# Side-chain changes in a nanobody against peptide deformylase

A tryptophan in a surface loop marks this site on peptide deformylase, the enzyme that removes the formyl group from newly made bacterial proteins. The site also takes in glycine-containing loops and a helix rich in glutamate and leucine.

Target sequence: MALRKIVEQGEECLTKVCRPVEAFNRRLHDLLDDMAETLQNANGAGLAAPQVGVLRRACLVLDEKTEQYLELVNPVIIQQSGEQTGLEGCLSVPGKWGIVTRPNHVRVRAQDRNGKWFEVEGEGLTARAFCHEIEHLDGHLYTEHIDHFLTEEELRDYLEAEEQEAE

Starting nanobody (VHH): QVQLVESGGGMVQPGGSLRLSCAASGFSINDNLMSWVRRAPGKGPEWVSTIFEGGGSTSYADSVKGRFTISRDNAKNTLYLQMNSLKPEDTALYYCATRGLGVSGGRDHWGQGTQVTVSS

Co-folded model of the target and the binder:
């Protein structure tokens, strides 16, 4: 297992559509293990393979209920409902944040590292991460959903409002 | 496993200084937005200061501007709050927090807090 370099906005691989994973082998397993270590070091809620320079349809999403990373190979959103509006950032767009509206509930169909199909649901942050990471696999960044990046004052105001809700 | 451990609190007279530390483990503070939040007796949480990821603009509540300075040492993975010209109204339990802001920031984590008491 090793940390991998996270590719930043401007790099071509972030704009490409990833190919499906067809071989569920040691190379895939090593990629998923490396991505998990990379994501944990960043304290992030999701990471997609193109963010580490690999154009394959694989991503990790934090499941808040279990505090474990879901390994999602060849994922597809099959149901979504509700709405949430909140702060979103990306490890490939460091130091910048925007307000994004996403479904509040998302159901995904995906394969595990051995190619077995399963379904999983998520709400809140997990649902946001499903949407965010699957868009990466199609070459899209969250910045396509925002009006502007937040200023320092706007981010401060957002943080103060969130503290009142946490009470 | 993520942990935030605050230290450096204590009793001090008005006009005095303290430096709070927050040792982080299990993640890199450079990749996260880091904040200080305080809770005075009988009151809810009050945001004090934030340092932004990547080198980091800083922001402060009006009540502490000019007196408090947030900083970090990425090599030690440690966040600091230098508190000068302390007033009785600064008495509170001070928490270090990482702010989970969507996908990049992930999850909120809070320390246990360190007590600052400003009294003559």
């Amino acid at each position: 297992m090793a940390l991998r370099k996270i590719v930043e906005q401007g790099e071509e691989c972030l704009t490409k559509v990833c190919r499906p994973v067809e071989a569920f082998n040691r190379r895939l397993h090593d990629l998923l293990d490396d991505m998990a270590e990379t994501l944990q070091n960043a304290n992030g809620a999701g990471l997609a393979a193109p963010q580490v320079g690999v154009l394959r349809r694989a991503c990790l999403v934090l499941d808040e209920k279990t505090e474990q990373y879901l390994e999602l190979v060849n994922p597809v959103i099959i149901q979504q409902s509700g709405e949430q509006t909140g702060l979103e950032g990306c490890l490939s767009v460091p130091g910048k944040w925007g307000i994004v509206t996403r479904p509040n509930h998302v159901r995904v169909r995906a394969q595990d590292r051995n190619g077995k199909w399963f379904e999983v649901e998520g709400e809140g942050l997990t649902a946001r991460a499903f949407c965010h990471e699957i868009e990466h696999l199609d070459g899209h960044l969250y910045t396509e959903h925002i009006d502007h990046f937040l200023t320092e004052e706007e981010l401060r105001d957002y943080l103060e409002a969130e503290e009142q809700e946490a009470e | 496993q993520v942990q935030l451990v605050e230290s450096g609190g204590g009793m001090v007279q008005p006009g005095g200084s303290l430096r709070l530390s927050c040792a982080a483990s299990g993640f890199s503070i450079n990749d996260n937005l880091m904040s200080w939040v305080r809770r005075a007796p009988g009151k809810g949480p009050e945001w004090v200061s934030t340092i932004f990821e990547g080198g980091g603009s800083t922001s402060y509540a009006d009540s502490v501007k000019g007196r408090f300075t947030i900083s970090r040492d990425n090599a030690k993975n440690t966040l600091y709050l230098q508190m000068n010209s302390l007033k009785p109204e600064d008495t509170a339990l001070y928490y270090c927090a990482t702010r989970g802001l969507g996908v990049s920031g992930g999850r909120d984590h809070w320390g246990q807090g360190t007590q600052v008491t400003v009294s003559s």

Every complex described here is a computed model, and every binding outcome is a prediction drawn from it. Residues are numbered sequentially along each chain, not by an antibody scheme.

## D31Y

D31Y, in the binder's CDR1, gives a predicted gain and becomes the running best. The aspartate only grazes target N41 and A42, whereas the tyrosine rests against A42 and L91. An aromatic ring probably suits these nonpolar side chains better than a short carboxylate that prefers water.

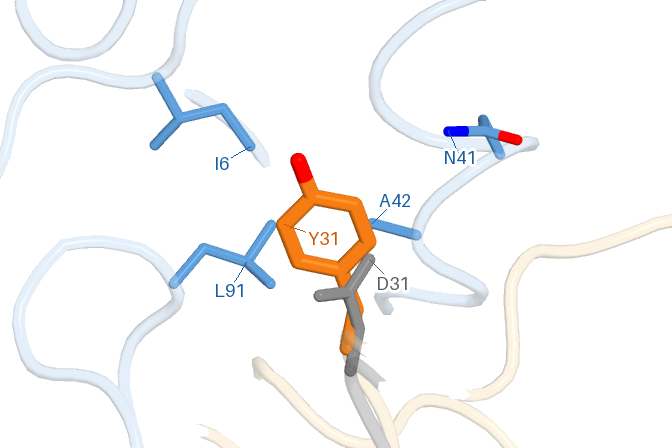
D31Y beside target I6, N41, A42 and L91, with the old side chain gray, the new one orange and target residues blue. These views use one predicted model apiece and draw its polar contacts as dashes; some don't hold up in repeat predictions, and the text doesn't count them.

## E53Q/R99D

Together, E53Q in CDR2 and R99D in CDR3 bring a predicted loss, and neither is kept. Binder E53 lies against target G95 and W97, while Q53 only brushes P94 and G95. Binder R99 touches target L159 and forms salt bridges with E162 and E163, but D99 puts a negative charge near E163. Repulsion from the acidic helix is a plausible cause, though this variant cannot separate the two changes.

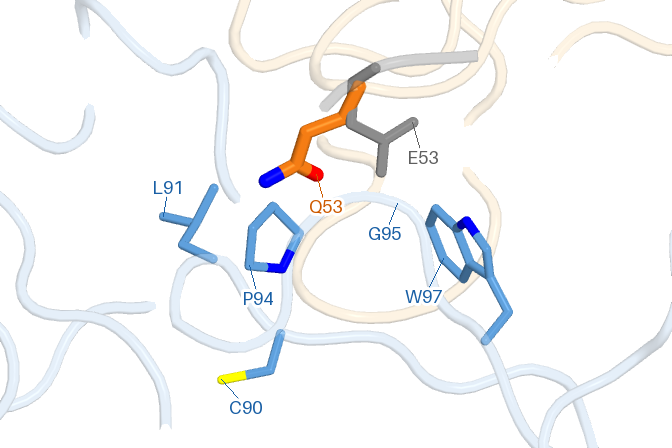
E53Q with target P94, G95 and W97.

## F52L/R107V

A predicted gain follows F52L/R107V, and both changes join the running best. In CDR2, position 52 trades the phenylalanine's contacts with target W97 and L155 for a leucine against G95. In CDR3, position 107 gives up target L62 and a salt bridge with E67, and the valine hydrogen-bonds through its backbone to N43.

Binder E53 also gains a hydrogen bond to target W97, and binder T50 meets target L159. The smaller side chains may let their neighbors settle, but neither change can be credited alone.

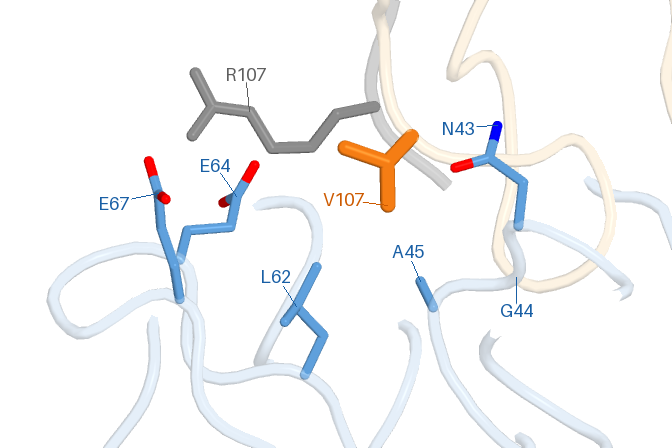
R107V with target N43, L62 and E67.

## L33W

The CDR1 change L33W comes out as a predicted loss and is dropped. The leucine touches target W97, and the tryptophan adds L87, L155 and L159. However, binder framework residues V37 and P45 lose their contacts with target E163 and E167. The large ring may make its local contacts at the expense of the fit along the helix.

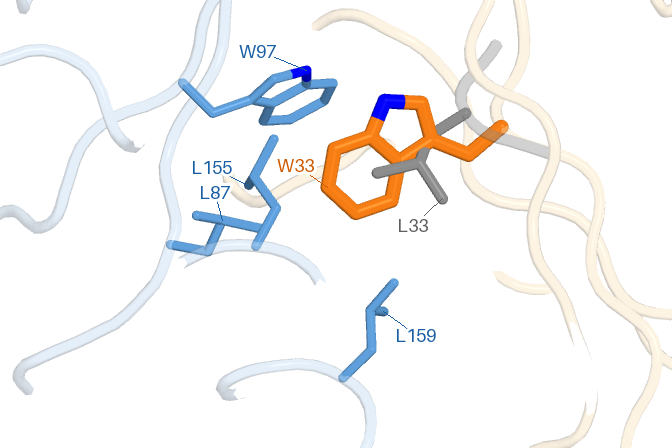
L33W among target L87, W97, L155 and L159.

## G106Y/H109Y

With G106Y/H109Y in CDR3, the result is a predicted loss, so the running best stands. Binder G106 skims target N43 and G44, whereas Y106 lies against E162 and hydrogen-bonds to it. Position 109 exchanges its hydrogen bond to target N43 for simple packing. Binder N32 also stops packing against target N43, and binder E53 loses its bond to target W97. The new helix contact apparently does not repay these costs.

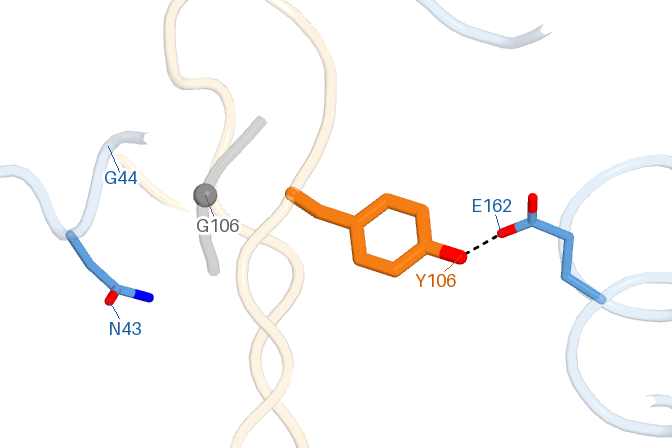
G106Y with target N43, G44 and E162.

## L52Y/E53Q

L52Y/E53Q, at adjacent CDR2 positions, yields a predicted loss and is set aside. Binder Y52 leaves target G95 for W97 and L155, the partners of the original phenylalanine. Binder E53 fits against target P94, G95 and W97, hydrogen-bonding to W97 and the G95 backbone, while Q53 keeps only the P94 contact. Either the restored bulk or the missing bonds could be responsible.

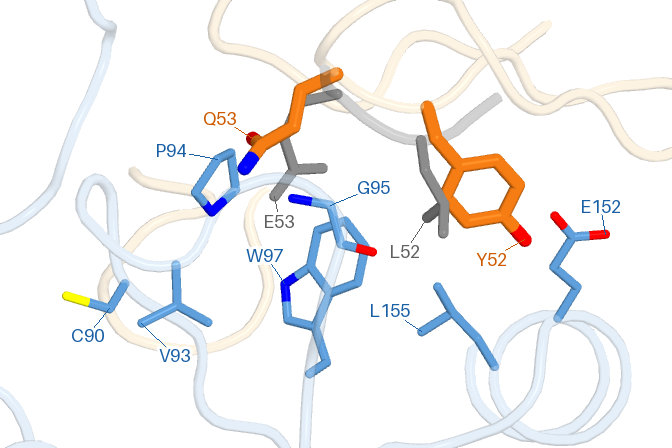
L52Y and E53Q near target P94, G95, W97 and L155.

## S28M/Y31D

S28M/Y31D in CDR1 produces a large predicted loss and is discarded. Position 28 keeps its backbone hydrogen bond with target N41 whichever side chain it carries. Binder Y31, which by now touches target I6, A42 and L91, becomes an aspartate that reaches only A42. Giving up that nonpolar patch probably matters, in line with D31Y, although the methionine may add to the loss.

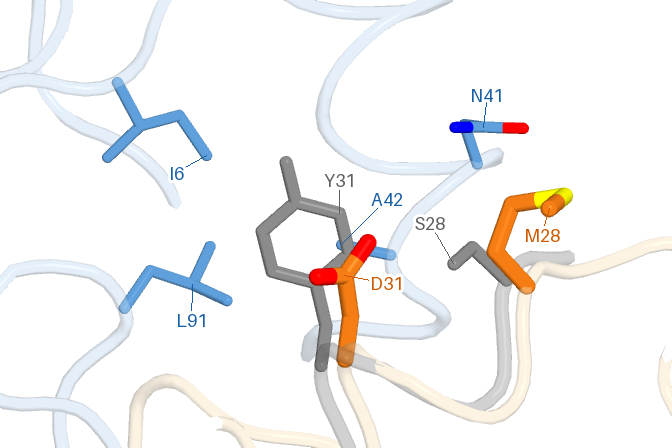
S28M and Y31D with target I6, N41, A42 and L91.

## N32W/L101F

Pairing N32W in CDR1 with L101F in CDR3 leads to a predicted loss, leaving the running best unchanged. Binder W32 still hydrogen-bonds to target A42 and N43, and adds contacts with C90, L91 and W97. Position 101 extends from target L87 alone to W97, Y158, L159 and E162 as well. Meanwhile, binder E53 loses both its packing and its hydrogen bond with target W97. The new rings may crowd the glutamate away from that tryptophan.

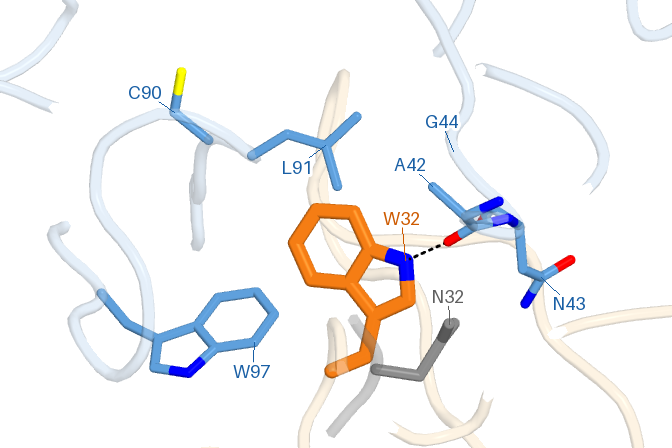
N32W with target A42, N43, C90, L91 and W97.

## E53Q

On its own, E53Q is a predicted loss, so the binder keeps E53. The glutamine holds on to target G95, including the backbone hydrogen bond, but lets go of P94 and W97. A salt bridge between binder D62 and target R156 also disappears. Since the two side chains are nearly the same size, the carboxylate is the likely advantage, perhaps as a better acceptor for the tryptophan's ring NH.

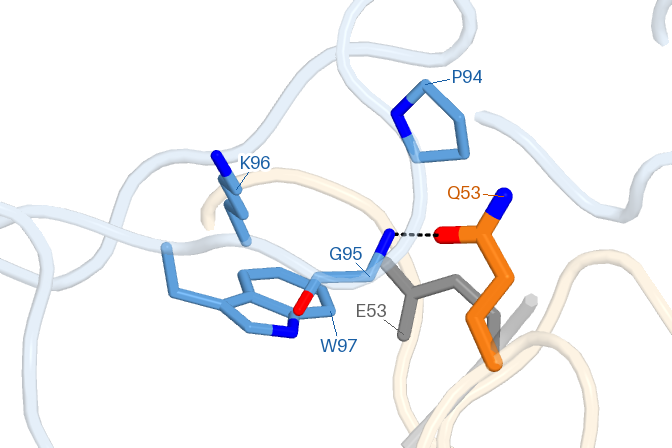
E53Q beside target P94, G95, K96 and W97.

## G102Y

G102Y in CDR3 registers a predicted loss and goes no further. The glycine sits lightly against target L87, E88, G89, W97, L125 and R128, while the tyrosine settles only on E88. Binder L101 loses target L87, and binder S104 loses target C90. The loop may depend on glycine's small size or flexibility here.

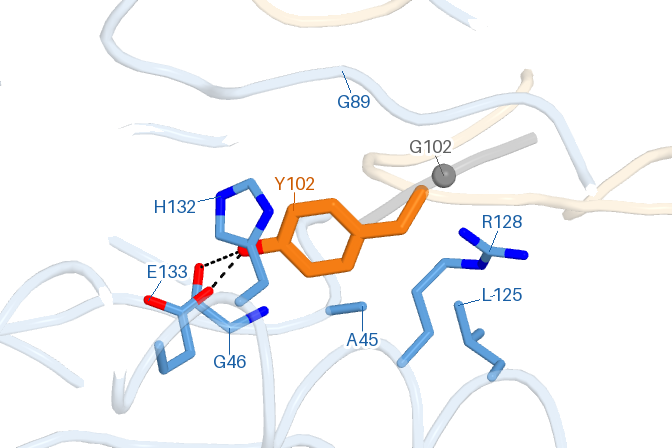
G102Y with target G89, L125, R128 and H132.

## L101V

For L101V in CDR3, the prediction is essentially unchanged, and the running best retains leucine. Contact moves from target L87 to C90 and L91. Swapping one nonpolar patch for another seems to be an even trade for these aliphatic side chains.

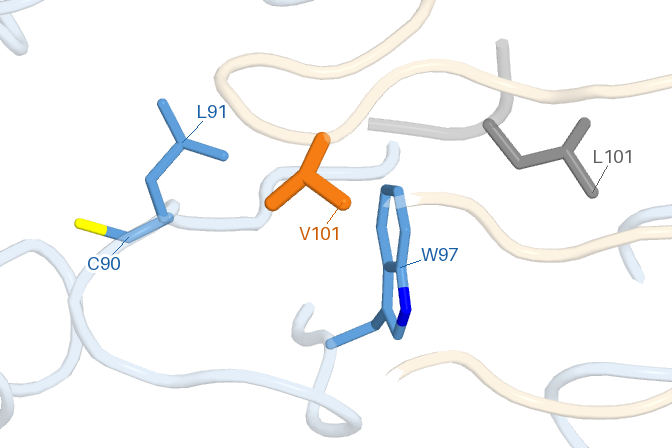
L101V near target C90, L91 and W97, with the old binder laid onto the new pose.

## G105Y

A predicted loss accompanies G105Y in CDR3, so the glycine stays. The tyrosine turns glancing contacts with target G89 and W97 into real packing, but binder E53 loses its hydrogen bond to W97. As with N32W/L101F, added bulk near the tryptophan appears to displace a more useful polar contact.

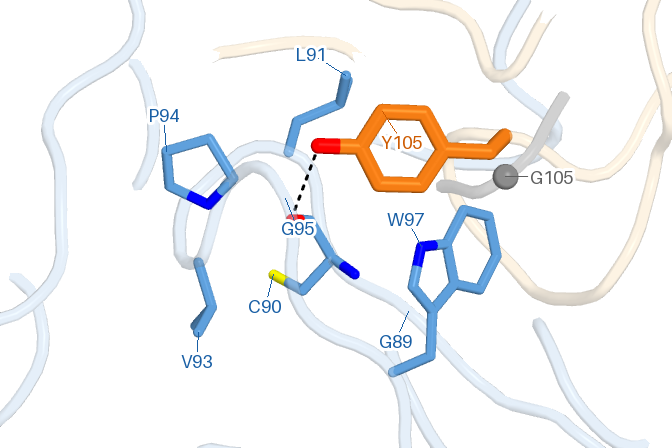
G105Y with target G89, P94, G95 and W97.

## S104F/V107I

The CDR3 pair S104F/V107I shows a predicted loss and is not carried forward. Binder S104 has a backbone hydrogen bond with target G89 and touches C90, whereas F104 lies against E88 and L125. Binder V107 bonds through its backbone to target N43, but I107 finds no lasting partner. Because backbone bonds vanish at both positions, the loop has probably shifted, and either change could be the cause.

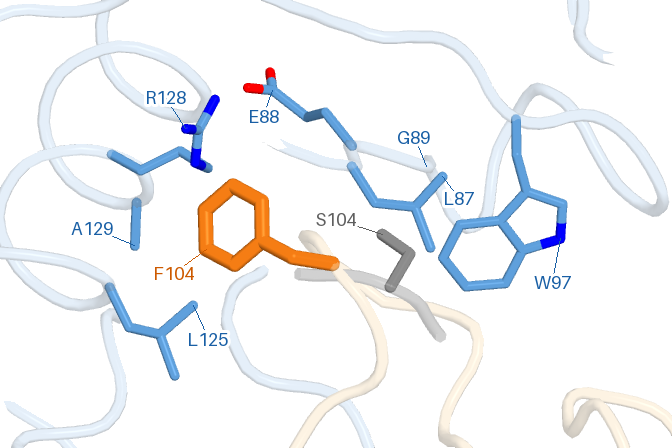
S104F near target E88, G89 and L125, with the old binder laid onto the new pose.

## S59K

S59K in CDR2 ends in a predicted loss, and the serine is kept. The serine scarcely reaches target E152, while the lysine packs against it and forms a salt bridge. Elsewhere, binder Y31 loses target I6, and binder E53 loses its packing on target P94 and G95. A surface salt bridge competes with water and may be worth less than those contacts.

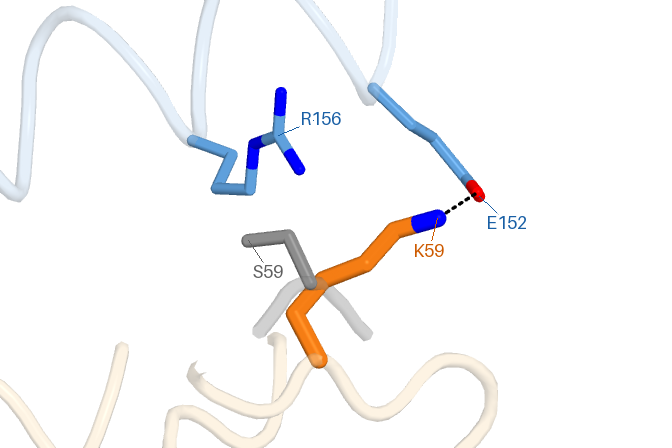
S59K with target E152 and R156.

## T50L

T50L in CDR2 delivers a large predicted gain and becomes the running best. The threonine touches target L159, whereas the leucine lies against L155 and R156. Farther along that helix, binder R39 gains salt bridges with target E163 and E167, and the backbone of binder P45 hydrogen-bonds to target Q164.

Some contacts go, including the salt bridge from binder D62 to target R156. On balance, the longer, nonpolar side chain probably seats the helix better against the nanobody framework.

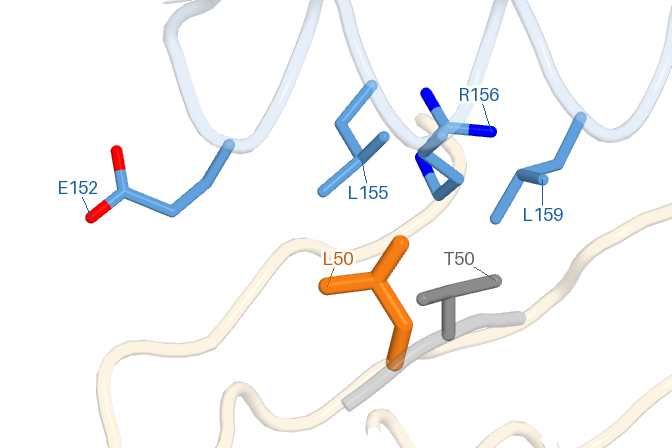
T50L with target E152, L155, R156 and L159.

## D31Y/T50L/F52L/R107V

The best design overall carries D31Y/T50L/F52L/R107V. It shows a large predicted gain over the start, and its interface is modelled with confidence.

Final sequence: QVQLVESGGGMVQPGGSLRLSCAASGFSINYNLMSWVRRAPGKGPEWVSLILEGGGSTSYADSVKGRFTISRDNAKNTLYLQMNSLKPEDTALYYCATRGLGVSGGVDHWGQGTQVTVSS

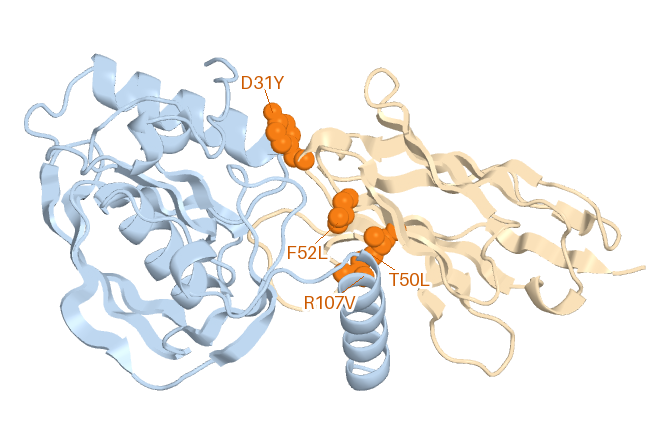
The whole final complex, with the target pale blue, the binder pale orange and the side chains of D31Y/T50L/F52L/R107V as orange spheres.

## What this target wants from a binder

The predictions favor nonpolar side chains in specific places: leucine at binder position 50 against target L155 and R156, and tyrosine at 31 over target I6, A42 and L91. At binder position 53 they prefer glutamate to glutamine, with hydrogen bonds to target W97 and the G95 backbone.

In the final model, binder W47 lies along the acidic helix, and binder R39 and R99 pair with its glutamates. Binder S28, N32 and D108 hydrogen-bond to the target's N41–N43 stretch. None of these positions is tested alone, and binder L52 and V107 are supported only as a pair.

In CDR3, the predictions favor glycine over tyrosine at 102 and 105, and accept leucine or valine at 101. Every variant that adds an aromatic residue to this loop is a predicted loss. The models also argue against crowding target W97, placing an acid opposite the helix, or gaining a local contact at the cost of established ones elsewhere.